Designing a minibinder against FabG

The site on FabG, a 3-oxoacyl-[acyl-carrier-protein] reductase from Actinomycetes, poses two chemical problems at once. An exposed strand edge offers backbone groups that need hydrogen-bond partners, while a neighbouring helix presents a largely nonpolar face bordered by polar residues. A binder must fit both with one fold.

Target sequence: MDVLVNNLGVFGPAEALQISDAEWRRYFEVNVLAGVRLTRAYLPGMTDRGWGRIQYIASDSAIAVPAEMIHYGMSKTALLSVARGFAKEAAGSGVTVNSVIAGPTHTGGVRDFVYELVDRDLPWDEAQRAFMREHRPQSLLQRLIEPHEIANMVAYLSSPLASATTGAALRVDGGFVDSIVP

Starting binder, 68 residues: DDDAEITVRRTGDGITVDSDRDIDDDDELEFLLGLLLAEIWPNATVTVRAISDDDDDDASVLLISISN

Computed backbone of the complex, before any changes:
């Protein structure tokens, strides 16, 4: 086992003052600790072989915390720290550990959601741009990210080419987060 | 489908893709990663295995092995 990609996460809206302790714990268990357990299981073997790549898929919500999902935001911010911590544990071993901060991405469900909010008669390219302008104005890309654009960063970080990148939080968010660095 | 295994190998000027099942929209990341890594790692066999949470098909762990 050479590469581990943790792409874990439940999400859903909740009023901040109504989120129970149990829901806070559940988001931490599913979104954070599951990846920690797998890293604990696989990292020793990678360090023994002197090579490995570990990634945590976070979200722009780790930095631009959504008011309607603060527990999700907490869990995704935690992944940035987890990745940094495991990069320190792997220091000098040839194993790298990073997080990937993904932005709004074109999935089938998102396409349907866009058409619920904009003119159903628009061609897709026009529909998504109208959606981004109206509902995601912070984005610099002003279109949805395609899945292959996230995959490009993940593939690079998984490859021998990314030998100098570790302990980092790397944005593929279309510029949605309004900062120069995470 | 929660668990998929996609094997990608670069052979000469071509690429072969083997899957333990039909590749669909839920397998797109696994397939794309297999192709991209096979381009980066010449003469290697790339095996991508996805393990999904039974409660949420959008969440997965990718286990990737590189072999010659």
């Amino acid at each position: 086992m050479d590469v581990l990609v943790n792409n874990l996460g439940v999400f859903g809206p909740a009023e901040a003052l109504q989120i129970s302790d149990a829901e806070w714990r559940r988001y931490f268990e599913v979104n954070v600790l599951a990846g920690v357990r797998l890293t604990r299981a696989y990292l020793p073997g990678m360090t023994d072989r002197g090579w490995g790549r570990i990634q945590y898929i976070a979200s722009d919500s780790a930095i631009a915390v959504p008011a309607e999902m603060i527990h999700y935001g907490m869990s995704k911010t935690a992944l940035l720290s987890v990745a940094r911590g495991f990069a320190k544990e792997a220091a000098g071993s040839g194993v790298t550990v990073n997080s990937v901060i993904a932005g709004p991405t074109h999935t089938g469900g998102v396409r349907d959601f866009v058409y619920e909010l904009v003119d159903r008669d628009l061609p897709w390219d026009e529909a998504q741009r109208a959606f981004m302008r109206e509902h995601r104005p912070q984005s610099l890309l002003q279109r949805l990210i395609e899945p292959h654009e996230i995959a490009n960063m993940v593939a690079y970080l998984s490859s021998p080419l990314a030998s100098a990148t570790t302990g980092a939080a790397l944005r593929v968010d279309g510029g949605f987060v309004d900062s120069i660095v995470p | 489908d929660d668990d998929a295994e996609i094997t990608v190998r670069r052979t000469g000027d071509g690429i072969t893709v083997d899957s333990d099942r039909d590749i669909d929209d839920d397998d797109e990341l696994e397939f794309l990663l297999g192709l991209l890594l096979a381009e980066i790692w010449p003469n290697a066999t790339v095996t991508v295995r996805a393990i999904s949470d039974d409660d949420d098909d959008d969440a997965s762990v990718l286990l990737i092995s590189i072999s010659n």

All structures and binding effects described here come from model predictions, and none is an experimental finding.

In the starting design, the binder's first helix lays Leu29, Leu32, Leu33, Leu36, Leu37 and Ile40 along the target surface from Pro147 to Ser159. Its fourth strand, residues 60 to 66, pairs with target residues Asp2 to Asn7. Each candidate is made from, and compared with, the best design so far, called the incumbent. Edited residues always belong to the binder.

The first candidate changes Ser60 to Tyr, and predicted affinity is essentially unchanged. Serine makes a backbone hydrogen bond with target Asn7. Tyrosine keeps it, adds another hydrogen bond and packs against Asn7, while binder Glu28 loses contact with target Pro147. The starting design remains the incumbent.

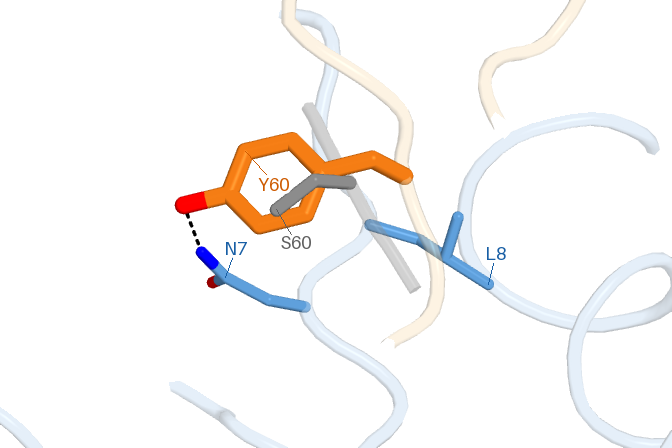
Ser60 to Tyr beside target Asn7 and Leu8, with the old side chain gray, the new one orange and target residues blue. Only one of the repeated predictions is pictured each time, with dashes for its possible hydrogen bonds; the text follows the consensus of the predictions, so the two can differ.

Changing Ser60 to Pro and Leu63 to Glu is predicted to impair binding. The complex can no longer be modelled with confidence, so the explanation rests on chemistry. Proline lacks the amide hydrogen used in strand pairing, and glutamate brings a charge to where leucine lay against target Met1 and Tyr42. Either could be responsible, and neither is kept.

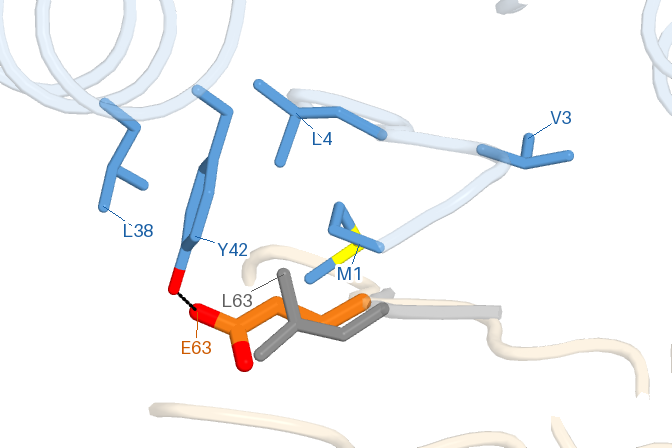
Leu63 to Glu, with target Met1, Val3, Leu4, Leu38 and Tyr42.

With Leu29 to Phe and Ala59 to Ser, predicted affinity rises. Leucine reached only Ala151 on the target helix, whereas the phenyl ring also covers Ile150 and Val154. Ser59 gives up alanine's packing on target Leu8 and only grazes that loop. The wider nonpolar contact is the likelier cause, though the edits are not separated. Both enter the incumbent.

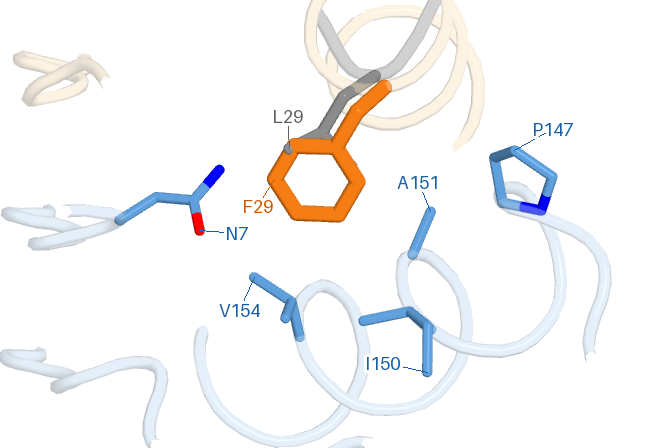
Leu29 to Phe, with target Asn7, Pro147, Ile150, Ala151 and Val154.

The next candidate combines Leu32 to Ala with Ser60 to Tyr and is superior by the score. Alanine still touches target His148, Tyr60 again packs and hydrogen-bonds with Asn7, and binder Glu28 now lies near the like charge of target Glu146. Because tyrosine alone made no difference earlier, the gain may come from the smaller residue at 32 or from the combination; the contacts do not settle it. Both edits are carried forward.

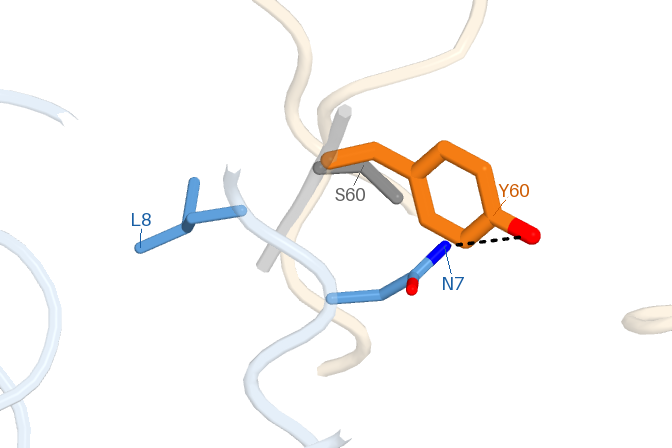
Ser60 to Tyr, next to target Asn7 and Leu8.

Tyr60 to Phe leaves the score about level. The ring still packs on target Asn7 and the backbone pairing holds, but the additional hydrogen bond disappears. Elsewhere, binder Asp58 gains a backbone hydrogen bond to Asn7 and Trp41 touches target Ser159. The hydroxyl appears dispensable, although the incumbent keeps its tyrosine.

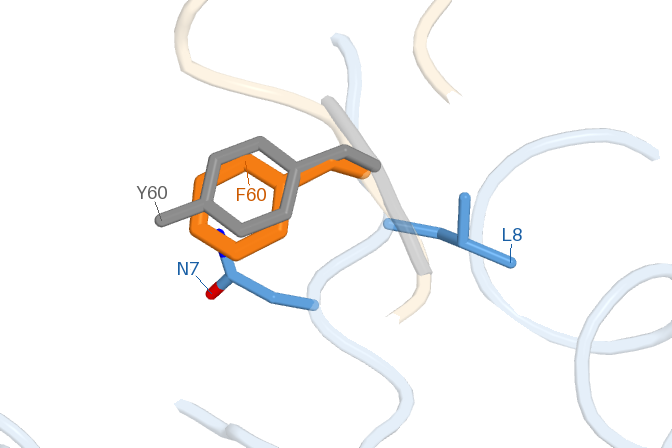
Tyr60 to Phe, alongside target Asn7 and Leu8.

When Phe29 is changed to His, predicted affinity falls sharply. Histidine touches only target Pro147, abandoning Ile150, Ala151 and Val154, and binder residues 28 and 32 lose their contacts too. This single edit suggests that a ring is not enough: the patch favors a nonpolar side chain over a smaller, polar imidazole. Phe29 stays.

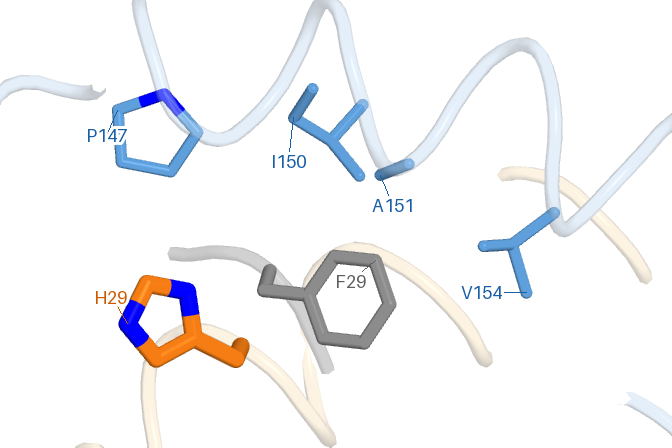
Phe29 to His, with target Pro147, Ile150, Ala151 and Val154.

A candidate carrying Leu36 to Trp and Tyr60 to Thr is expected to be a weaker binder. Tryptophan gains packing and a hydrogen bond at target Asn152 and keeps Ala155, but leaves Ala151. Threonine retains only the backbone bond to Asn7. The indole may be too bulky for this helix face, or the ring at 60 may be missed. Even with a new hydrogen bond from binder Glu28 to target His148, the pair is set aside.

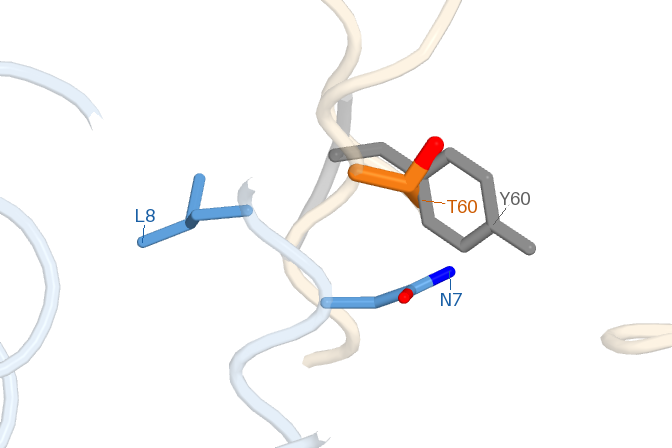
Tyr60 to Thr, near target Asn7 and Leu8.

Together, Glu28 to Arg, Val48 to Ile and Ser65 to Asp are predicted to improve binding. Arginine replaces the repulsion from target Glu146 with a salt bridge, hydrogen-bonds to the backbone of His106 and still packs on Pro147. Asp65, where serine made only glancing contact, bonds to the backbone of target Met1 but sits near the like charge of Asp2. Position 48 has no steady target contact in either form. The charge reversal is the most plausible contributor, and all three edits join the incumbent.

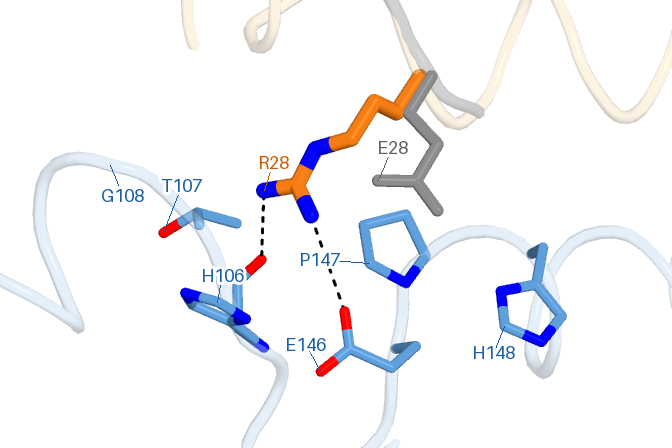
Glu28 to Arg, among target His106, Thr107, Gly108, Glu146, Pro147 and His148.

The combination of Arg28 to Lys, Phe29 to Leu and Leu36 to Ile is inferior by the score. Lysine keeps the positive charge yet holds none of arginine's contacts, perhaps because it lacks the reach and the spread of hydrogen-bond donors of a guanidinium group. Leu29 loses target Val154, while Ile36 touches Ala151, Asn152 and Ala155 just as leucine does. The visible losses are thus at 28 and 29, and the incumbent stands.

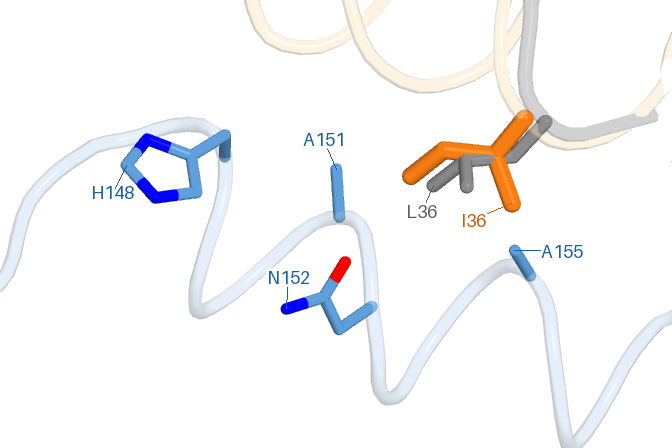
Leu36 to Ile, with target His148, Ala151, Asn152 and Ala155.

Arg28 to Ile with Ile64 to Leu gives a large fall in predicted affinity. Ile28 packs on target Pro147 but cannot bond to Glu146 or His106. Leu64 preserves the backbone pairing with target Asp2 and Val3 and the packing on Val3. The lost polar contacts are the apparent cost, although leucine's lower preference for strands could add to it. Neither edit is adopted.

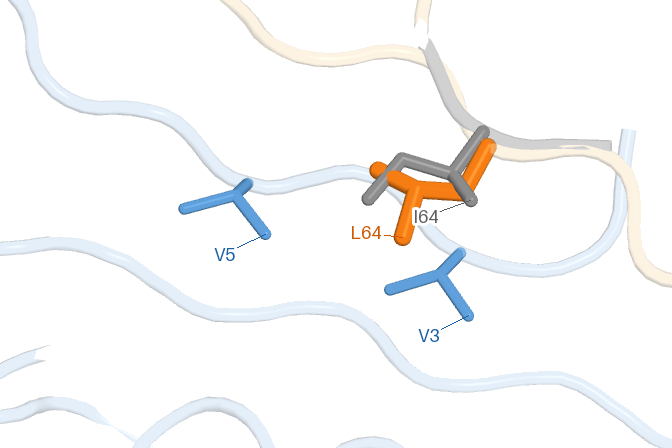
Ile64 to Leu, beside target Val3 and Val5.

Gly12 to Pro, Asp53 to Met and Leu63 to Phe yield a candidate expected to be a stronger binder. Phe63 keeps target Met1 and Tyr42 and extends to Leu4 and Leu38, covering more of the hydrophobic patch beside the strand. Met53 packs on target Leu8, where aspartate had no lasting contact. Pro12 stays clear of the target and may stiffen its loop. Added nonpolar burial probably explains the gain, with the shares unknown, and this becomes the incumbent.

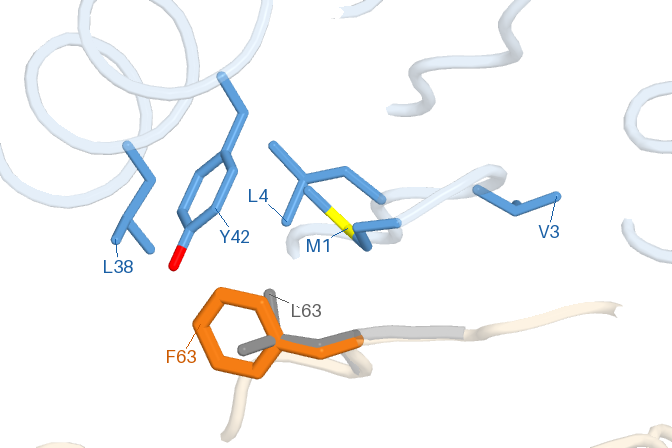
Leu63 to Phe, with target Met1, Val3, Leu4, Leu38 and Tyr42.

Changing Arg28 to Ala and Phe63 to Trp is predicted to impair binding severely. Alanine retains only the contact with target Pro147. Tryptophan keeps Leu4 and Tyr42 but trades Met1 and Leu38 for Asp2, suggesting that the larger ring sits differently. Binder Met53 picks up Leu38, yet the candidate is dropped, with either edit a possible cause.

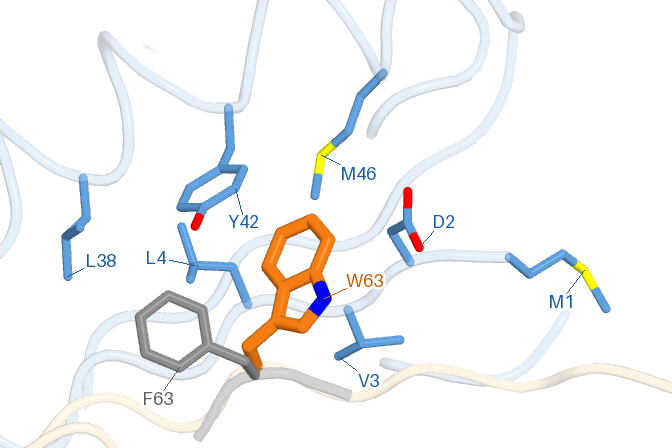
Phe63 to Trp, with target Met1, Asp2, Val3, Leu4, Leu38, Tyr42 and Met46.

The candidate with Leu33 to Lys and Leu62 to Pro is far inferior by the score. No reliable binding arrangement emerges. Leu33 had packed on target Val154 and Ala155, an unfriendly place for a charge, and Leu62 had paired with the backbone of Val5, which proline cannot fully do. As with the earlier proline candidate, a disrupted strand and a misplaced charge are confounded. The incumbent is retained.

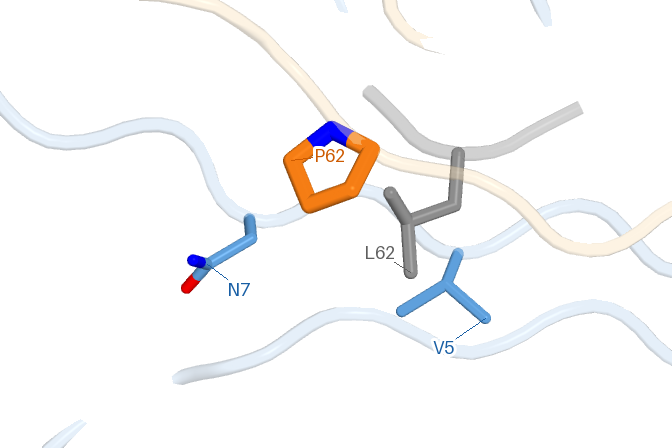
Leu62 to Pro, laid onto the incumbent's pose beside target Val5 and Asn7.

Predicted affinity falls steeply with Arg28 to Asp, Phe29 to Tyr and Leu33 to Tyr. Aspartate restores a negative charge on the side facing target Glu146, and neither it nor Tyr29 holds a steady contact. Tyr33 keeps target Val154 but exchanges Ala155 for Ala151. Charge mismatch and bulkier, hydroxyl-bearing rings may together unseat this end of the helix. None is carried forward.

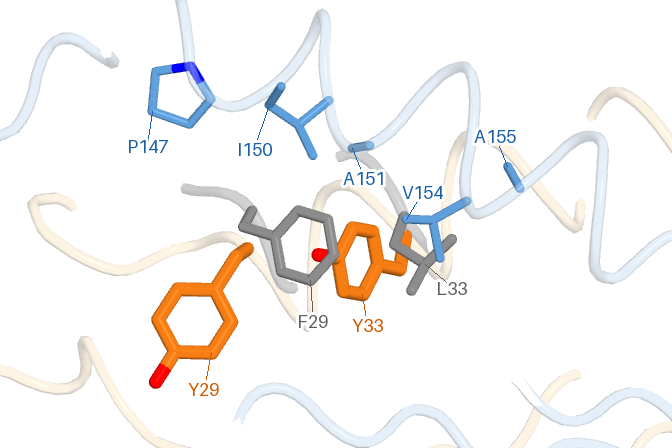
Phe29 to Tyr and Leu33 to Tyr, with target Pro147, Ile150, Ala151, Val154 and Ala155.

Leu36 to Met, Phe63 to Met and Ile66 to Ser make a candidate expected to be a much weaker binder. Met36 loses target Ala151, and Met63 loses Leu4 and Leu38. Ser66 keeps the backbone bond to target Asp2 but replaces packing with a further hydrogen bond. Packing thins at every edited position, which plausibly outweighs the polar gain, and the incumbent holds.

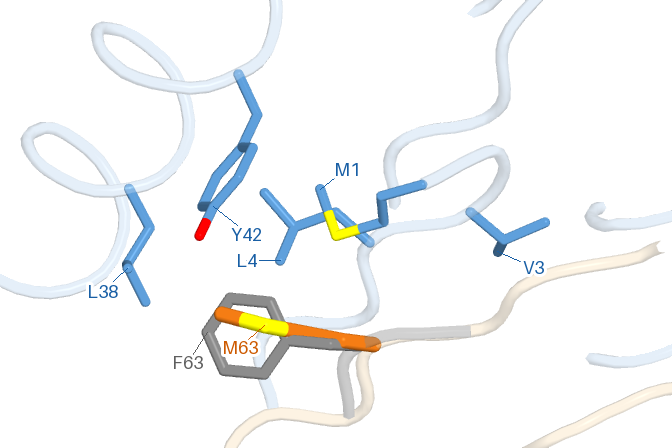
Phe63 to Met, with target Met1, Val3, Leu4, Leu38 and Tyr42.

Ala4 to Ile, on its own, is predicted to improve binding. Neither residue makes steady contact with the target, so the interface does not explain the result. Isoleucine favors strands and may stabilize the binder's fold from its first strand. The edit is kept.

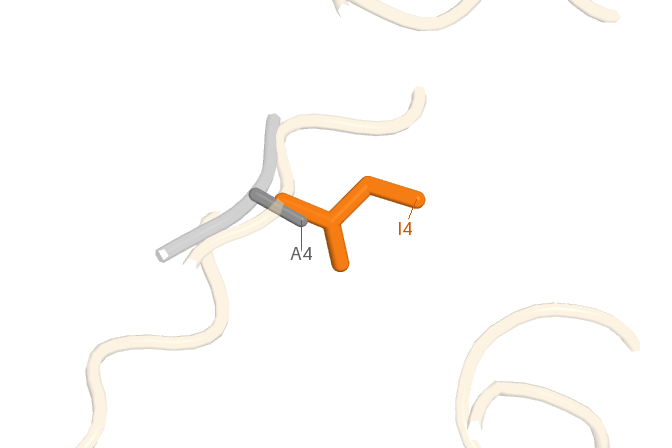
Ala4 to Ile, with no target residue close enough to be drawn.

This candidate is the best design overall, far superior by the score to the start, and its interface is modelled with confidence. It carries Ile4, Pro12, Arg28, Phe29, Ala32, Ile48, Met53, Ser59, Tyr60, Phe63 and Asp65.

Final binder: DDDIEITVRRTPDGITVDSDRDIDDDDRFEFALGLLLAEIWPNATVTIRAISMDDDDDSYVLFIDISN

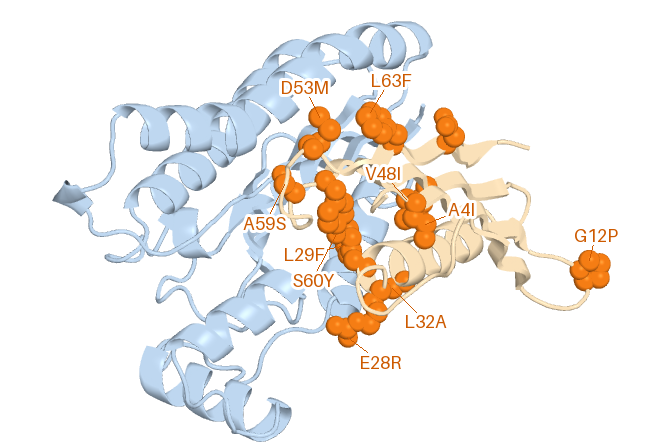
The whole final complex, with the target pale blue, the binder pale orange and side chains that differ from the start as orange spheres.

For this target, the predictions favor a binder that pairs a strand with the edge from Asp2 to Asn7 and lays a nonpolar helix face over Ile150 to Ala155. On the binder's helix, they favor arginine at 28 to engage target Glu146 and His106, phenylalanine at 29, alanine at 32, and leucines at 33 and 36. On its strand, they favor intact backbone pairing at 60, 62 and 64, either tyrosine or phenylalanine at 60, and phenylalanine at 63 against target Met1, Leu4, Leu38 and Tyr42. Methionine at 53 adds cover for target Leu8, and a strand-forming residue at 4 helps from outside the interface.

The predictions disfavor histidine at 29 most directly. Other warnings come from combined edits and are less certain: avoid proline in the pairing strand, charges at 33 or 63, replacement of Arg28, tyrosines at 29 and 33, and tryptophan or methionine at 36 or 63.